# An antibody Fv against PtsH, swap by swap

The starting design is an antibody Fv modelled against the bacterial protein PtsH, where it sits across helices, adjoining loops and part of a strand.

Target sequence: MTDYKILSRTTTIKNALGMHARPAAMIAKLALNATAAIWIGDGENRADASSIIDMLSLGCPKGYEVTLEAENEADMPILDSIKDIIDKGFGENLDG

Starting design: VH: QITLKESGPTLVKPTQTLTLTCTVSGFSLTGYIVHWIRQPPGKALEWLGVIYVGGRTKYNAAFMSRLTITKDNSKNQVVLTMNNMDPVDTATYYCARLEIDLLVLDYWGQGTLVTVSS VL: DIQMTQSPSSLSASVGDRVTITCKASQDISAYLAWYQQKPGKAPKLLIYDASNRATGVPDRFSGSGYGTDFTFTISSLQPEDIATYFCQQYISSPLTFGQGTKLEIK

The predicted pose of the binder on its target:
């Protein structure tokens, strides 16, 4: 039997300023602890979650749905930590 | 007493492969990221690449066809391999530790000068 | 790639002088800039990170400021042991890139 796991989480950008340098750095610090690559994508493009500049290039404003992907099951706790900080709006103002 | 030390040959002939070993002490490679950087004589430092805690690598596009970085966590070693050496690759080679919580290279090795000549 | 342009390339000053070195990034790097000291024959030593935060054990005479593209490093009162080359480094993106360095001498 061959099992393939979907190693992903979906969430929505909630902070007024969206994916700018501070949120990208928060994500990168978590992703750098991963066993394998962590990705964040908007359905069309994806960025390496360990790269601040790559995540800024996605241009994910408030309201965008993003998909977090791990390549290794051991990294799912890190994926969940990244989802949690996104769900909390990176601790930033949620109103424009 | 966090230390990194580069070791390997100091003289390499053109076309040969360079292998340098970074031996670390005072921290675990399972919790810290190691970068390789070089400095040609009289020039700015150049970033070569990185090996992440889990073993994933990323290389400077200018060098990626000839670079391999590997590590052995149990031996506290990070190894740089660079194929097809050329005299322009003459430089002091450094390994440096990235502190993940700060995103900075907080400790560097002393460096090893590698000369590439006939 | 993000280019880091550092000024001046060399500087001569007296003990007790205030020394200022600048670093300009070719694009916005926010505050993700570090300053290093490298003495002859020695490893680089981290002095400043996040543009303005002193690394552990770094004397108060060393400081940094700036945001975006323009950054400044200051030694408030130059000491004899501060003879070194100083360089900036951006860490917002790969490849990591470095200023060419400023060689500081005591006259």
């Amino acid at each position: 039997m061959t099992d393939y796991k979907i190693l992903s989480r979906t969430t929505t950008i909630k902070n007024a300023l969206g994916m700018h340098a501070r949120p990208a750095a928060m994500i990168a610090k978590l992703a750098l602890n991963a066993t394998a690559a962590i990705w964040i994508g908007d359905g069309e493009n994806r960025a390496d979650a360990s790269s601040i500049i790559d995540m800024l290039s996605l241009g994910c404003p408030k309201g965008y749905e993003v998909t977090l992907e791990a390549e290794n099951e051991a990294d799912m706790p890190i994926l969940d930590s990244i989802k949690d900080i996104i769900d909390k709006g990176f601790g930033e103002n949620l109103d424009g | 007493q966090i230390t990194l030390k580069e070791s390997g040959p100091t003289l390499v002939k053109p076309t040969q492969t360079l292998t340098l070993t970074c031996t670390v002490s005072g921290f675990s490679l399972t919790g810290y990221i190691v970068h390789w950087i070089r400095q040609p004589p009289g020039k700015a430092l150049e970033w070569l690449g990185v090996i992440y805690v889990g073993g994933r690598t990323k290389y400077n596009a200018a060098f990626m066809s000839r670079l391999t970085i590997t590590k052995d966590n149990s031996k506290n070693q990070v190894v740089l391999t660079m194929n097809n050496m050329d005299p322009v690759d003459t430089a002091t080679y450094y390994c440096a530790r990235l502190e993940i919580d700060l995103l900075v290279l907080d400790y560097w090795g002393q460096g090893t000068l590698v000369t590439v000549s006939s | 790639d993000i280019q880091m342009t550092q000024s001046p390339s060399s500087l001569s000053a007296s003990v007790g002088d205030r020394v200022t070195i600048t670093c300009k990034a070719s694009q916005d790097i926010s505050a993700y800039l570090a300053w290093y000291q490298q003495k002859p024959g020695k490893a680089p030593k981290l002095l400043i990170y996040d543009a303005s935060n002193r690394a552990t054990g770094v004397p108060d005479r060393f400081s940094g400021s700036g945001y975006g593209t323009d950054f400044t490093f200051t030694i408030s009162s130059l000491q004899p042991e501060d003879i070194a080359t100083y360089f900036c480094q951006q860490y917002i993106s790969s490849p990591l890139t470095f200023g060419q360095g400023t060689k500081l001498e005591i006259k």

Numbering is sequential along each chain, and binder residues are marked VH or VL. VH Ile33, VH Tyr52 and VH Ile100 gather around target Leu32, while CDR-H3 also meets target Lys29. In CDR-H2, VH Arg56 reaches target Ala37, Asp48 and Ser50. VL Tyr32 rests on target Ala25, and CDR-L3 covers target Ile52 and Ile53.

Structures and outcomes alike are computed, not measured: each binding change reflects how a predictive model rates that variant's interface. Every trial is compared with the reference, the best design so far.

## The heavy-chain loops

What does VH Leu98Trp do in CDR-H3? It is predicted to be very damaging. The leucine has no steady contact with the target, and with tryptophan the complex can no longer be modelled confidently. Lost contacts cannot explain this, though the large indole may disturb the loop's shape.

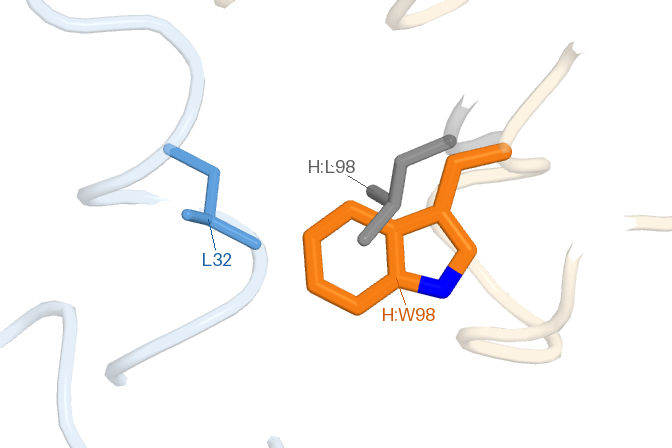
VH Leu98Trp near target Leu32, with the old side chain gray, the new one orange and target residues blue. Each close-up shows one of several predicted models, with close polar atoms joined by dashes; only those that persist from model to model count as bonds in the text.

How does VH Gly54Ala fare in CDR-H2? This swap is predicted to be harmful. Glycine only grazes target loop residues Ala34 and Thr35, and the alanine variant has no reliable placement. Even a methyl group may crowd this spot, or the loop may need backbone angles that glycine adopts most easily.

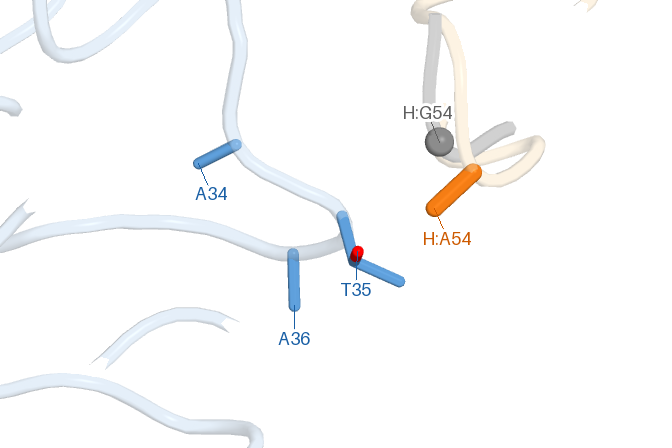
VH Gly54Ala, laid onto the earlier design's pose, beside target Ala34, Thr35 and Ala36.

What follows from VH Asp101Leu in CDR-H3? The change is predicted to be severely damaging. Aspartate makes a hydrogen bond involving backbone with target Lys29, whereas leucine leaves the binding mode uncertain. A short, polar residue plausibly supports the loop's shape and suits the lysine's positive charge.

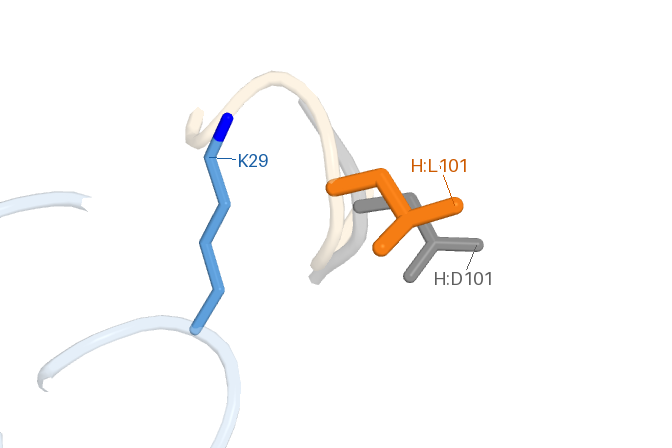
VH Asp101Leu, laid onto the earlier design's pose, with target Lys29.

## Against the target's helices

What is the effect of VL Tyr32Phe in CDR-L1? It is predicted to be highly advantageous and enters the reference. Tyrosine lies against target Ala25 alone, while phenylalanine also reaches target Ala21 and Ile52. Shedding the hydroxyl probably lets the ring settle into this nonpolar patch without burying a polar group.

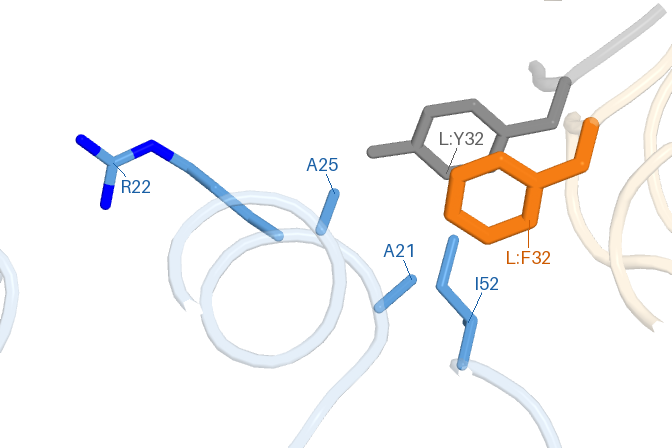
VL Tyr32Phe among target Ala21, Arg22, Ala25 and Ile52.

How does VH Leu103Tyr in CDR-H3 compare? It is predicted to be very harmful. Leucine touches target Ala25 and Lys29. Tyrosine meets target Ala28, Lys29, Leu32 and Ile52 and hydrogen-bonds to the backbone of target Ser50, and VH Arg56 gains contacts too. However, VH Ile100 leaves target Leu32, and VL Ile92 loses its backbone hydrogen bond with target Ile53. The ring seems to win its contacts at the expense of more valuable ones.

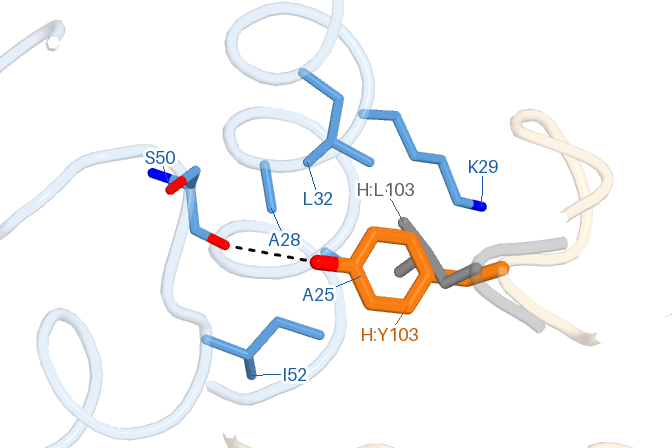
VH Leu103Tyr with target Ala25, Ala28, Lys29, Leu32, Ser50 and Ile52.

## CDR-H2 and the target's loop and strand

What happens with VH Gly54His? The swap is predicted to be strongly damaging. Glycine's light touch on target Ala34 and Thr35 gives way to an uncertain complex. As with alanine, the result suggests that this position has little room for a side chain.

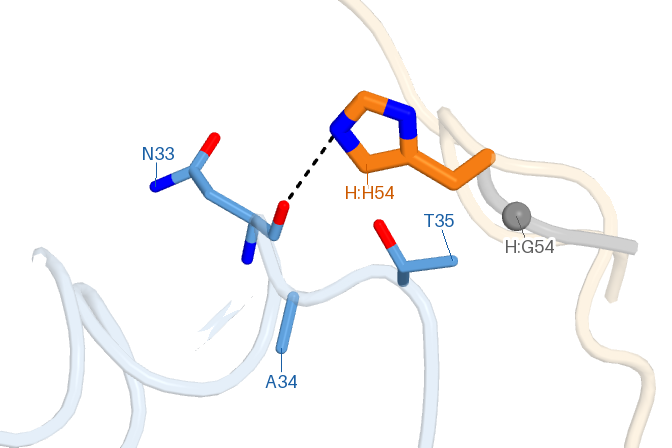
VH Gly54His beside target Asn33, Ala34 and Thr35.

And VH Arg56Lys, in the same loop? It is predicted to be very harmful. In the reference, arginine lies on target Ala37 and forms a salt bridge with target Asp48. Lysine keeps the charge but yields no dependable pose, so positive charge alone appears insufficient.

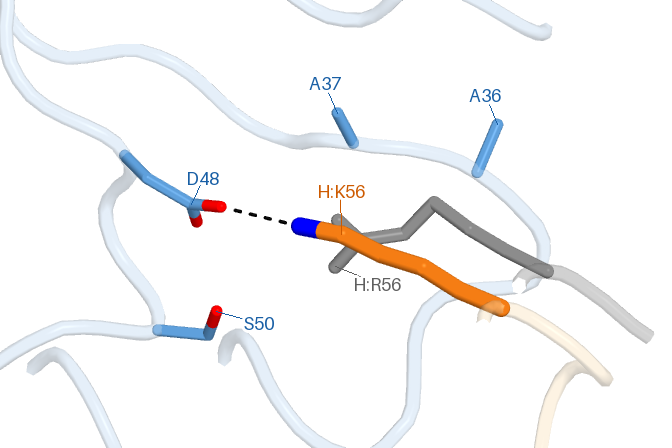
VH Arg56Lys with target Ala36, Ala37, Asp48 and Ser50.

## CDR-L1 and CDR-H1

Where does VL Phe32Trp lead? It is predicted to be highly damaging. Phenylalanine fits against target Ala21, Ala25 and Ile52, while the tryptophan variant cannot be placed reliably. Like tyrosine, tryptophan adds bulk and a polar group, which this patch may accommodate poorly.

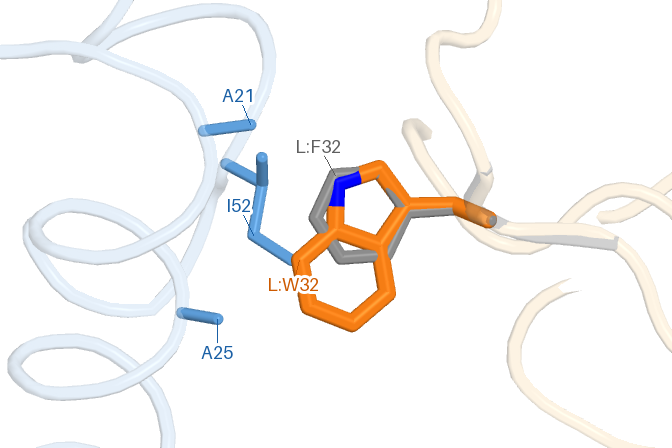
VL Phe32Trp, laid onto the earlier design's pose, with target Ala21, Ala25 and Ile52.

What comes of VH Ile33Val in CDR-H1? Predicted to be helpful, it joins VL Tyr32Phe in the reference. Isoleucine presses on target Leu32, which valine only brushes. VH Tyr52 gains packing and a hydrogen bond with target Ser50, and VH Val53 gains a backbone hydrogen bond with target Leu32, although VH Ile100 leaves target Lys29. The shorter side chain may let CDR-H2 seat more closely.

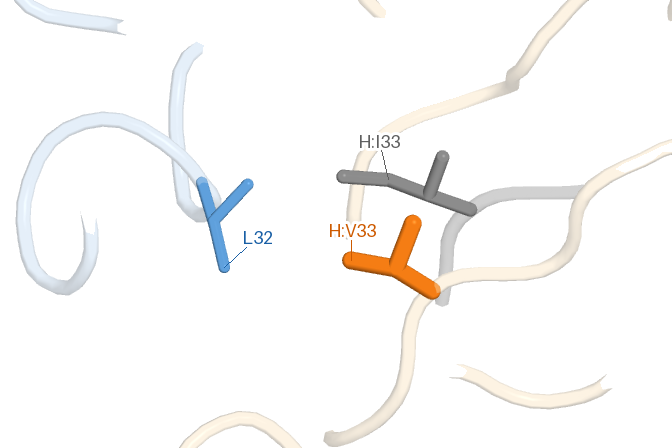
VH Ile33Val next to target Leu32.

## CDR-H2 and the light-chain loops

How does the design take VH Tyr52Arg in CDR-H2? This is predicted to be severely harmful. Tyrosine lies against target Leu32 and Ser50 and hydrogen-bonds to the serine, but with arginine no convincing arrangement emerges. A flexible, charged chain probably cannot replace a ring that offers both a flat packing face and a positioned hydroxyl.

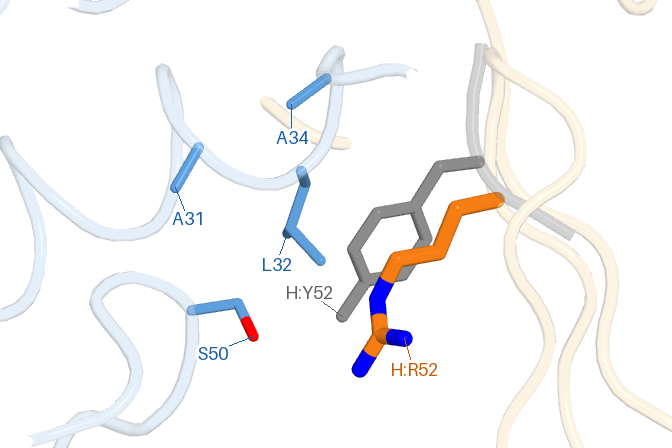
VH Tyr52Arg with target Ala31, Leu32, Ala34 and Ser50.

What about VL Ser93Phe in CDR-L3? It is predicted to be very damaging. Serine rests on target Ile53, and phenylalanine leaves the docking in doubt. Although a ring suits isoleucine chemically, the space here may be too tight for it.

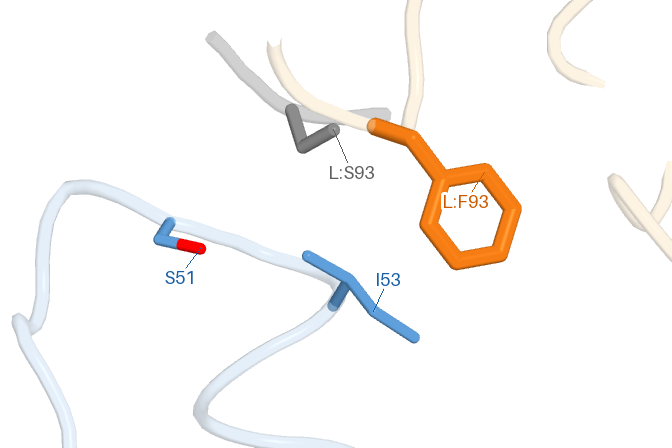
VL Ser93Phe near target Ser51 and Ile53.

What does VH Arg56Leu bring to CDR-H2? It is predicted to be advantageous and is carried into the reference. By now arginine lies along target Ala34 through Ala37, bonds backbone to backbone with target Ala34 and Thr35, and has polar links to target Asp48 and Ser50. Leucine keeps only the packing on target Ala34, Thr35 and Ala36 and the backbone bond to Ala34, while VH Val53 gains contact with target Asn33. A compact nonpolar side chain may suit this alanine-rich loop well enough to outweigh the lost salt bridge.

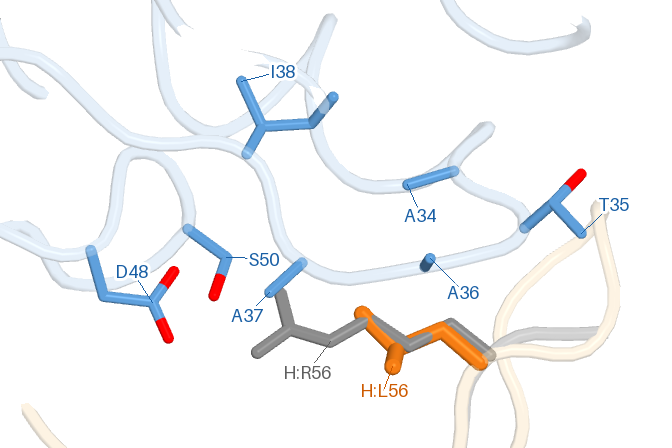
VH Arg56Leu along target Ala34 through Ile38, with target Asp48 and Ser50.

How does VH Leu56Asp turn out? The swap is predicted to be strongly harmful. Leucine's fit along target Ala34 to Ala36 is replaced by an unresolved binding mode. Aspartate offers little nonpolar surface and may be repelled by target Asp48.

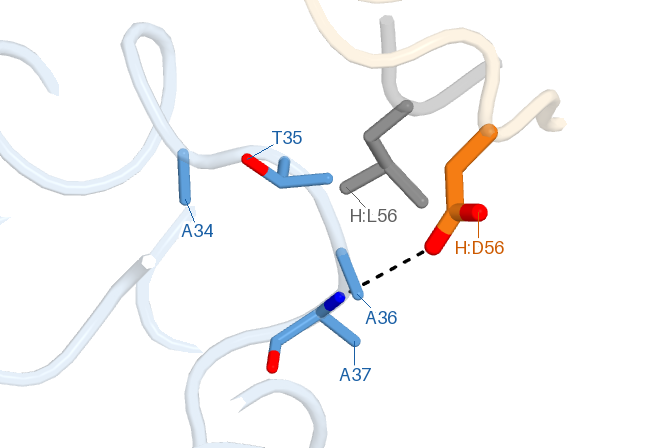
VH Leu56Asp beside target Ala34, Thr35, Ala36 and Ala37.

What results from VL Asn53Thr in CDR-L2? It is predicted to be tolerated, with essentially no change, and the reference stays. Neither residue contacts the target steadily, which probably explains the indifference. VH Leu98 loses a contact it has acquired with target Leu32, at no evident cost.

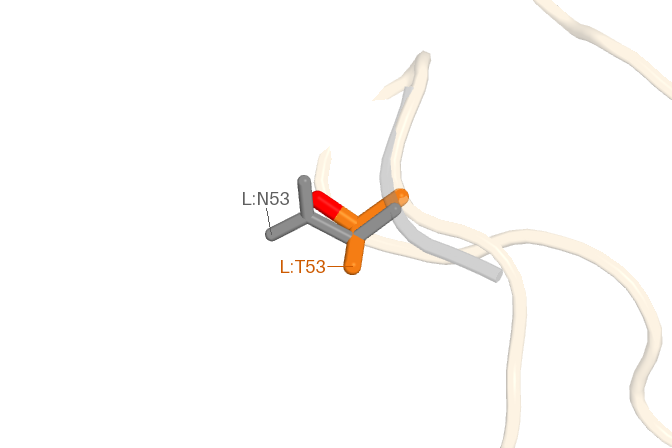
VL Asn53Thr, with no target residue close enough to be drawn.

How does VL Ser93Tyr do in CDR-L3? It is predicted to be damaging. Both serine and tyrosine lean on target Ile53, so the contacts do not explain the decline. Together with the phenylalanine trial, it suggests that aromatic bulk fits poorly here.

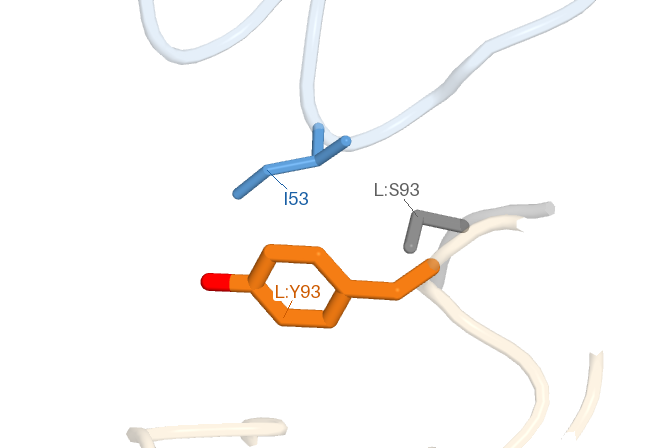
VL Ser93Tyr against target Ile53.

## The whole interface

The best design carries VL Tyr32Phe + VH Ile33Val + VH Arg56Leu. Its interface is confidently modelled, and the combination is predicted to be highly advantageous over the start.

Final design: VH: QITLKESGPTLVKPTQTLTLTCTVSGFSLTGYVVHWIRQPPGKALEWLGVIYVGGLTKYNAAFMSRLTITKDNSKNQVVLTMNNMDPVDTATYYCARLEIDLLVLDYWGQGTLVTVSS VL: DIQMTQSPSSLSASVGDRVTITCKASQDISAFLAWYQQKPGKAPKLLIYDASNRATGVPDRFSGSGYGTDFTFTISSLQPEDIATYFCQQYISSPLTFGQGTKLEIK

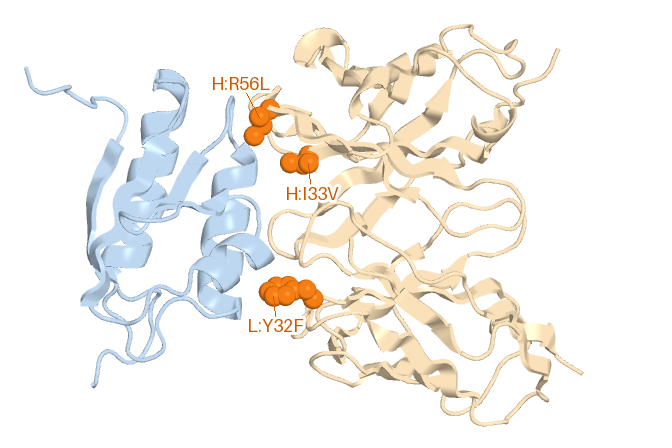
The final complex, with the target pale blue, the binder pale orange and side chains that differ from the start as orange spheres.

On the target's helices, the predictions favor closely fitted nonpolar groups: VL Phe32 on target Ala21, Ala25 and Ile52, VL Ile92 on target Ile52 and Ile53, and VH Ile100 on target Leu32. Beside target Lys29, they favor keeping polar VH Asp101 and aliphatic VH Leu103.

Along target Leu32 to Thr35, they favor backbone hydrogen bonds from CDR-H2, with glycine at VH 54, leucine at VH 56 and the smaller valine at VH 33. VH Tyr52 supplies a ring for target Leu32 and a hydrogen bond to target Ser50, while VH Lys58 pairs with target Asp48.

They disfavor aromatic bulk at VH 98, VH 103 and VL 93, larger or more polar rings at VL 32, side chains at VH 54, and charged replacements at VH 52 or VH 56.